The binder, a nanobody, covered a surface of helix, strand and loop residues on its target, a DUF4258 domain-containing protein from the Parcubacteria group. This surface combined aromatic and aliphatic side chains with a run of glutamates and several basic or polar groups.

Target sequence: MFFKYPQNDQRFIWTRHAIEKMKYYGLSEQKLRKLFYKHKREEEGIAPATIAIMNTVGSSKRPTEIWLMYQLTKDQKVKIITAWRYPGVSKKQEIPIPDDIMLTLQK

Starting binder sequence: QVQLQESGGGLVQPGGSLRLSCAASGSTSSIIIEGWYRQPPGKQREWVATISWGGVKVYADSVKGRFAISRDNAKNTVYLQMNDLKPEDTAVYYCNAFLPDDLSWGQGTQVTVSS

Predicted structure:
């Protein structure tokens, strides 16, 4: 399957880890940019100085969430730390982080 | 499209407090994230604190526990409450707004912490 690699610009920086997870979870640059500008929920991220944001996708019968965690750089760029899909509905103040992402962030 | 005006800076002794204000005008409904940055004398600008659209607040390690960012949506104003000020907090403080098509900065307000 074709995966279009995201490009850093004046607004967004895409980390290598984030790109790997975008490829793994099937999350396009366009989808994550839309998520950043319009999202349903925000939570304090689990890594220092990060914010986690989400939107719901899928149907009411099979709800899925898409998640993105970012931090701001000293130059006001949005640095995308990681992204994932969650097959379910998370509760307020819950960040449903997959184990593989959690282990990477703890390193 | 958004104009930002900082106020509240000044000269203060170590251990003192100041509250900075950042009043926003114009197309303020377009703002996604607001924050405070500072530029110490002779150094590069550095990030201080961020408040998101939904009210999530994050801070640089150097100010966590001493500074508090807050937002009054009715007044379109973001505040930075600075407590237990130290000489290393001396800087020009800038507020900033992240918009879809632009980045907006205030003109800055000087904070000087000197014994």
């Amino acid at each position: 399957m074709f995966f279009k690699y995201p490009q850093n610009d004046q607004r967004f920086i895409w980390t290598r880890h984030a790109i790997e997870k975008m490829k793994y979870y099937g999350l396009s640059e366009q989808k994550l940019r839309k998520l950043f500008y319009k999202h349903k929920r925000e939570e304090e991220g689990i890594a220092p100085a990060t914010i986690a944001i989400m939107n719901t996708v899928g149907s009411s019968k099979r709800p899925t969430e898409i998640w993105l965690m970012y931090q701001l750089t000293k130059d006001q760029k949005v640095k995308i730390i990681t992204a994932w899909r969650y097959p379910g509905v998370s509760k307020k103040q819950e960040i449903p982080i997959p184990d593989d992402i959690m282990l990477t962030l703890q390193k | 499209q958004v104009q930002l005006q900082e106020s509240g800076g000044g000269l203060v002794q170590p251990g003192g407090s100041l509250r900075l204000s950042c009043a926003a005008s114009g197309s303020t409904s377009s703002i996604i994230i607001e924050g405070w940055y500072r530029q110490p004398p002779g150094k590069q600008r550095e990030w201080v604190a961020t408040i998101s659209w939904g009210g999530v607040k994050v801070y640089a390690d150097s100010v966590k526990g001493r500074f508090a960012i807050s937002r009054d949506n009715a007044k379109n104003t973001v505040y930075l409450q600075m407590n237990d000020l130290k000489p290393e907090d001396t800087a020009v403080y800038y507020c900033n707004a992240f918009l879809p098509d632009d980045l907006s900065w205030g003109q800055g307000t000087q904070v000087t912490v000197s014994s």

All structures and binding outcomes below are computed predictions, with no experimental measurements behind them. Residues are numbered sequentially along each chain, not by an antibody scheme. Each design was made from and compared with the reference, the best design up to that point.

## Design 1: D102->G

The mutation D102->G removed a CDR3 side chain where the binder's backbone hydrogen-bonded to target R11. Its predicted effect on binding was a wash. G102 only grazed R11, suggesting that neither the bond nor the carboxylate contributed much.

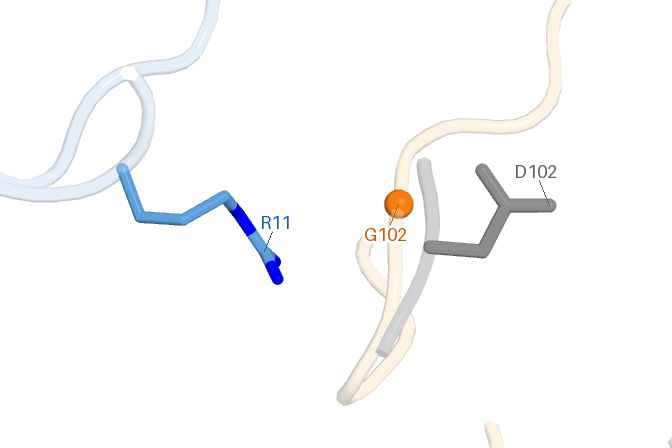
D102->G beside target R11, with the old side chain in gray, the new residue in orange and the target in blue. Throughout, dashed lines are the polar contacts of just the one model drawn; the text follows the consensus of the predictions, so the two can differ.

## Design 2: L99->R

Binder L99, in CDR3, also hydrogen-bonded to target R11 through its backbone. The L99->R variant was predicted to bind about as tightly as the reference. R99 kept the bond, as might be expected of a main-chain interaction.

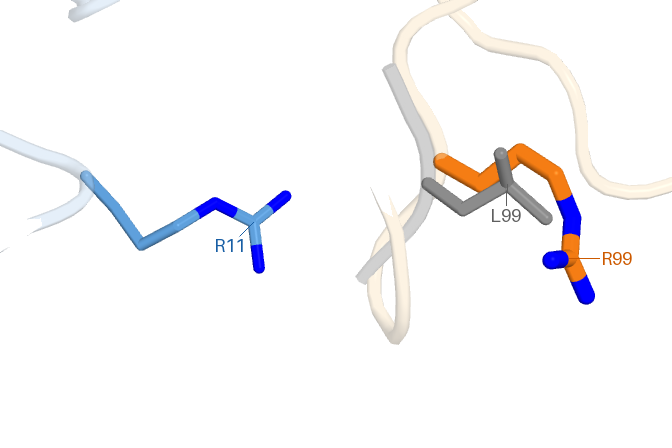
L99->R beside target R11.

## Design 3: V56->I

Binder V56, in CDR2, lay against target E42, E43, E44 and I51. With V56->I, modelled affinity stayed about where it was. I56 met the same residues, so the site seemed to accept an extra carbon, although binder I33 lost contact with target F36 and Y70.

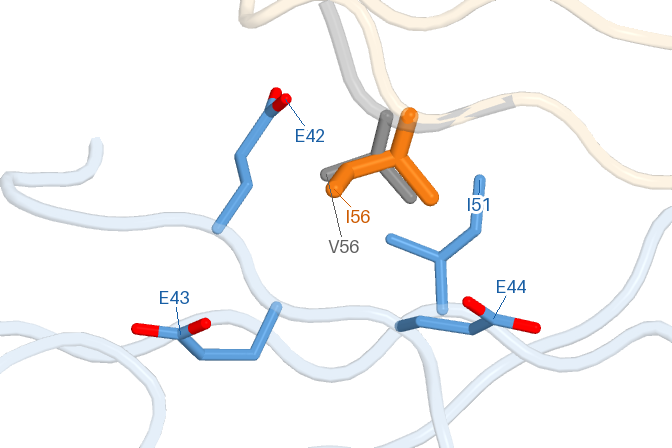
V56->I with target E42, E43, E44 and I51.

## Design 4: P100->M

The mutation P100->M replaced a CDR3 proline that rested on target Y37 and made a backbone hydrogen bond to target R11. The computed outcome was essentially no change. M100 preserved both interactions, suggesting that the proline ring was dispensable, and binder Y37 gained a hydrogen bond to target Q76.

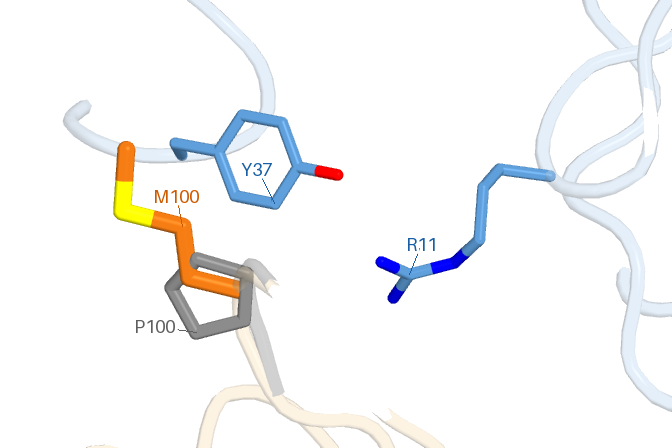
P100->M with target R11 and Y37.

## Design 5: V58->L

Binder V58, in CDR2, touched target A49 and I51. For the V58->L variant, predicted binding improved, and it replaced the starting design as the reference. L58 kept those contacts and also reached target E44, so the longer side chain probably covered this partly nonpolar patch more fully.

Elsewhere, hydrogen bonds formed between binder Y37 and target Q76, and between the binder's P100 backbone and target Y37. Binder Y37 and Q44 let go of target K74, and binder N96 lost its packing against target Q76.

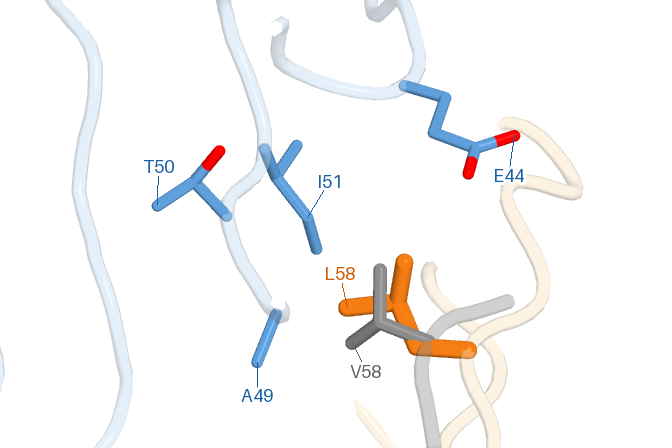
V58->L with target E44, A49, T50 and I51.

## Design 6: I33->L

Binder I33, in CDR1, nestled against target F36, Y70 and L72. The I33->L mutation compromised predicted affinity. L33 retained Y70 and L72 but lost F36. Since the two side chains are isomers, this hydrophobic cluster was apparently sensitive to where the chain branched.

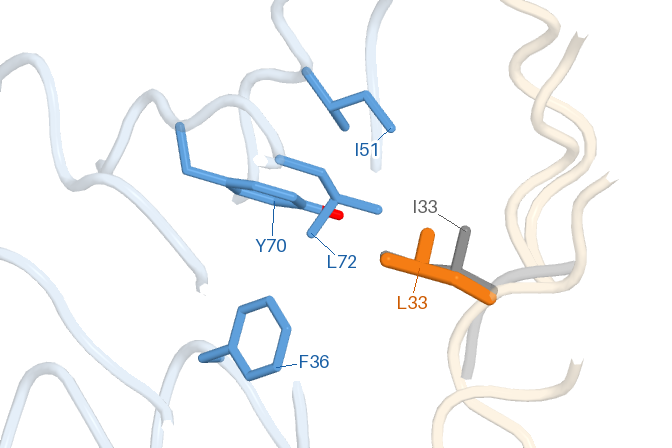
I33->L with target F36, I51, Y70 and L72.

## Design 7: G54->T

The mutation G54->T added a side chain where the CDR2 backbone hydrogen-bonded to target E42. The predicted effect was a severe impairment, and no bound arrangement could be modelled reliably. Glycine permits backbone angles and close approaches that a β-branched residue resists, so threonine may have distorted the loop.

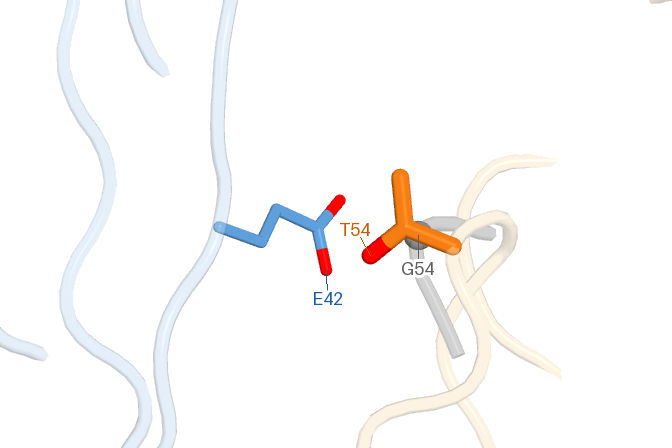
G54->T beside target E42.

## Design 8: P100->T

Binder P100 now made backbone hydrogen bonds to target R11 and Y37 and leaned on that tyrosine. The P100->T variant was computed to bind roughly as tightly as the reference. T100 kept only the bond to R11, and binder Y37 no longer packed against target Q76. The lost contacts seemed to matter little.

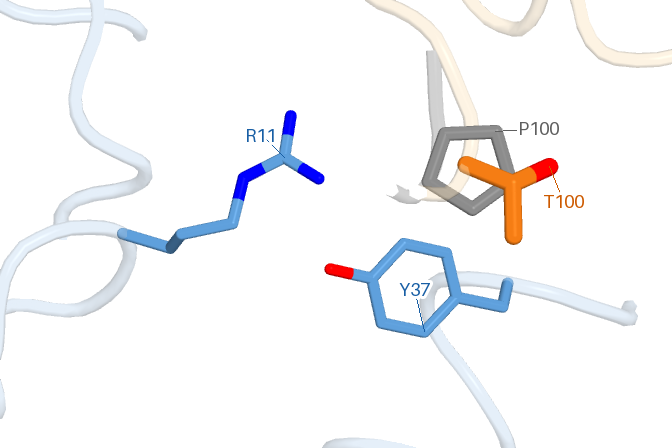
P100->T with target R11 and Y37.

## Design 9: P100->R

The mutation P100->R replaced the same binder proline beside target R11 and Y37. With it, predicted affinity rose, and this design, which also carried L58, became the reference.

R100 kept the backbone bond to target R11 and still lay against target Y37, though without the hydrogen bond to it. Binder Y37 lost its packing against target Q76. These contacts did not explain the gain. Because methionine and threonine had been neutral, something particular to arginine, perhaps its charge, seemed a likelier cause than the removal of proline.

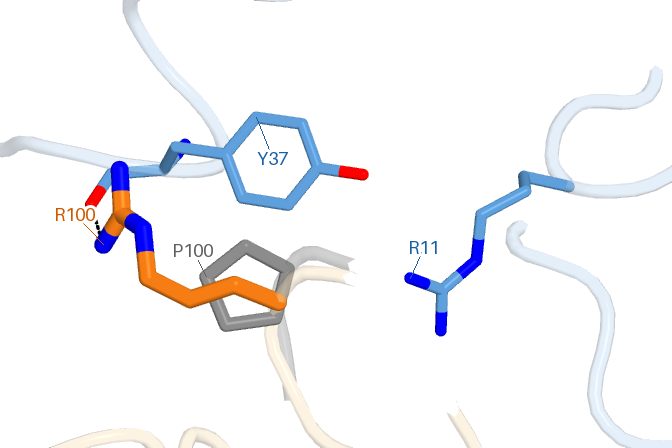
P100->R with target R11 and Y37.

## Design 10: D102->G

The mutation D102->G was made in the new reference, where binder D102 only brushed target R11. The predicted outcome was no appreciable change. G102 was similarly peripheral, consistent with a minor role for this position.

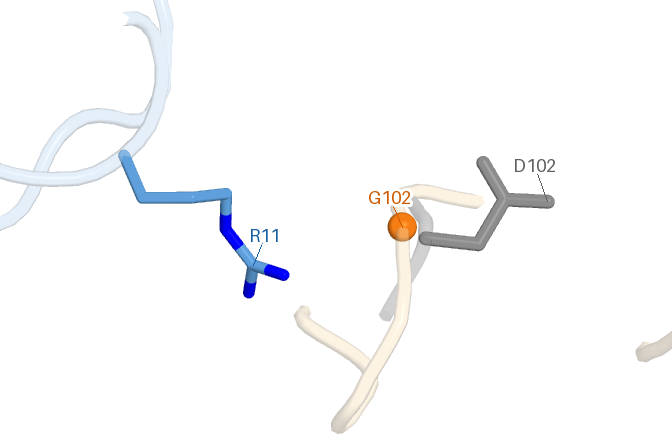
D102->G beside target R11.

## Design 11: I33->W

Binder I33 still sat against target F36, Y70 and L72. For the I33->W variant, computed binding deteriorated sharply, and the binder could not be placed with confidence. The indole ring was probably too bulky for a space that accommodated isoleucine.

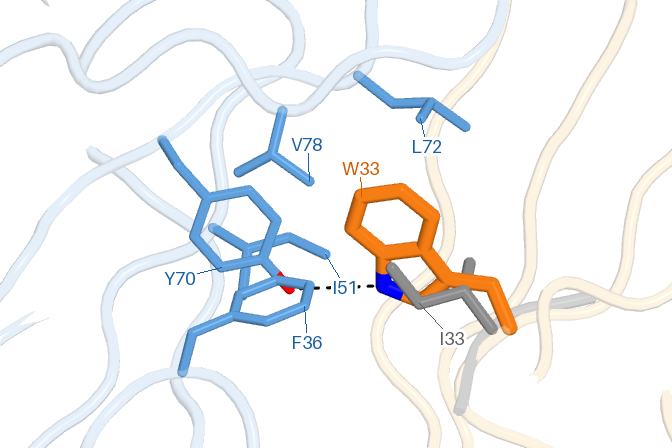
I33->W with target F36, I51, Y70, L72 and V78.

## Design 12: I33->L

The mutation I33->L, now alongside R100, again altered the binder residue facing target F36, Y70 and L72. It greatly compromised predicted affinity. L33 touched only L72, having lost both aromatic partners, which strengthened the inference that shape mattered here as well as hydrophobicity.

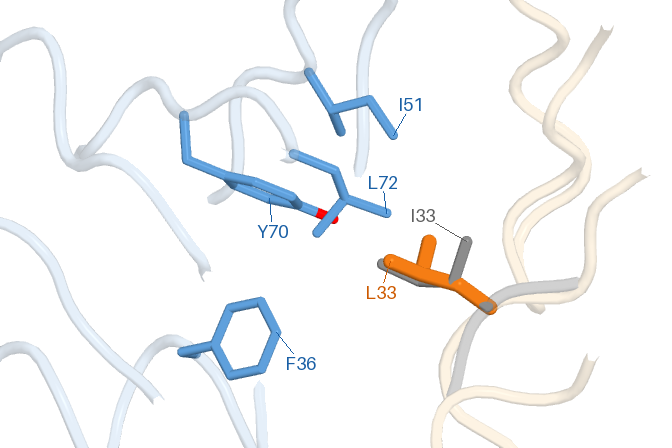
I33->L with target F36, I51, Y70 and L72.

## Design 13: S52->R

The mutation S52->R replaced a CDR2 serine that hydrogen-bonded to target E42. A large impairment was predicted, and no dependable model of the complex emerged. Although arginine can pair with glutamate, it probably lacked room where the short serine had fitted.

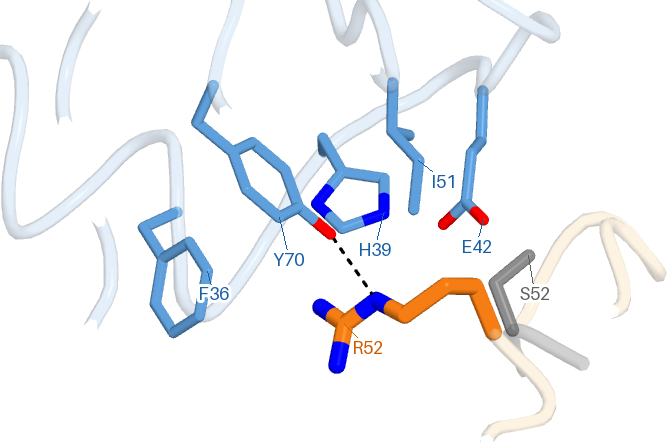
S52->R with target F36, H39, E42, I51 and Y70.

## Design 14: V56->N

Binder V56 remained in contact with target E42, E43, E44 and I51. The V56->N variant was predicted to bind far less tightly than the reference, and its position on the target was uncertain. Given that isoleucine had been tolerated, the site seemed to need nonpolar packing, which even glutamates can offer through their methylene groups.

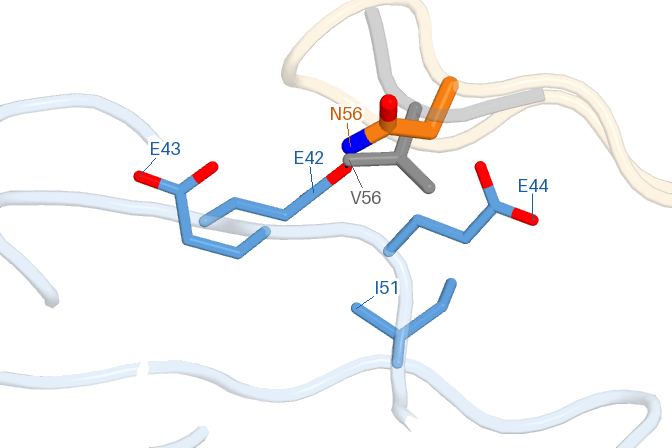
V56->N with target E42, E43, E44 and I51.

## Design 15: S52->D

Binder S52 still shared a hydrogen bond with target E42. With S52->D, modelled affinity fell steeply, leaving no trustworthy bound structure. Repulsion from E42 was plausible, but since arginine had also fared badly, the common cause may have been the loss of a small, hydroxyl-bearing side chain.

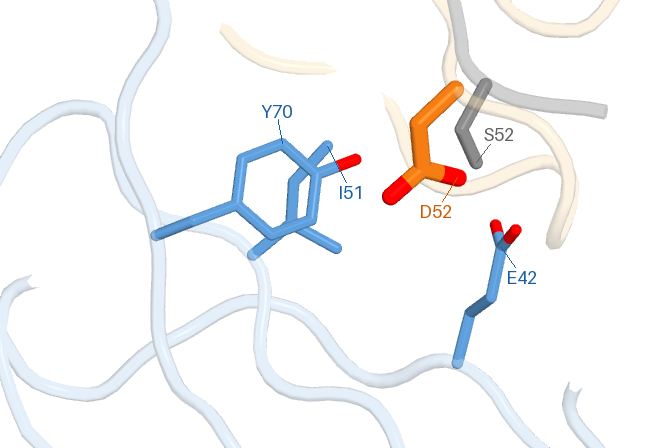
S52->D laid onto the earlier design's pose, with target E42, I51 and Y70.

## Design 16: L103->V

The mutation L103->V shortened a CDR3 side chain that rested against target Q76. The predicted outcome was an improvement, and the design became the reference. V103 still touched Q76, while binder R100 gained a backbone hydrogen bond to target Y37. The smaller, β-branched residue may have let the loop settle more favorably.

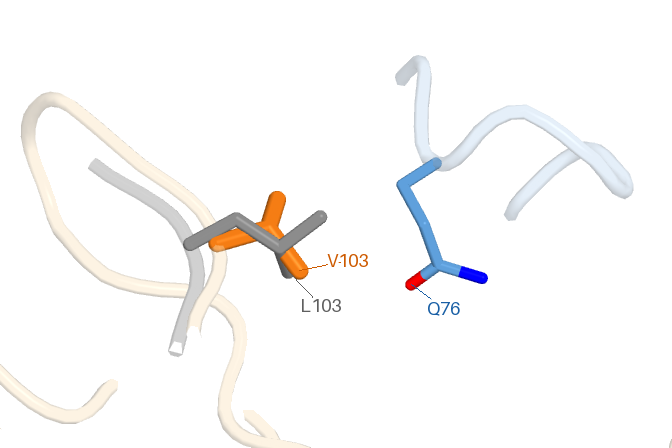
L103->V beside target Q76.

## The final design and the target's preferences

The best design overall combined V58->L, P100->R and L103->V. It was predicted to bind far better than the starting nanobody, and its interface was modelled with confidence.

Final binder sequence: QVQLQESGGGLVQPGGSLRLSCAASGSTSSIIIEGWYRQPPGKQREWVATISWGGVKLYADSVKGRFAISRDNAKNTVYLQMNDLKPEDTAVYYCNAFLRDDVSWGQGTQVTVSS

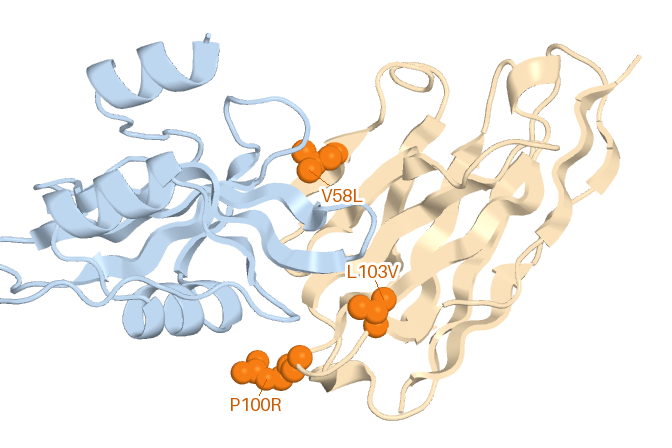
The whole final complex, with the target in pale blue, the binder in pale orange and the side chains that differ from the start as orange spheres.

Against target F36, Y70 and L72, the predictions favored isoleucine at binder position 33. Along the glutamate-rich strand and target I51, they favored a CDR2 with small S52 and G54 bonding to target E42, valine or isoleucine at 56, and leucine at 58. In CDR3, which held target R11 through its backbone, they favored arginine at 100 and valine at 103, and tolerated the substitutions tried at 99 and 102. Binder I32, Y37, W47, N96, F98 and W105 completed the interface but were never varied.

The changes to avoid, according to the predictions, were altered branching or extra bulk at binder position 33, either charge at 52, a branched side chain at 54 and a polar one at 56.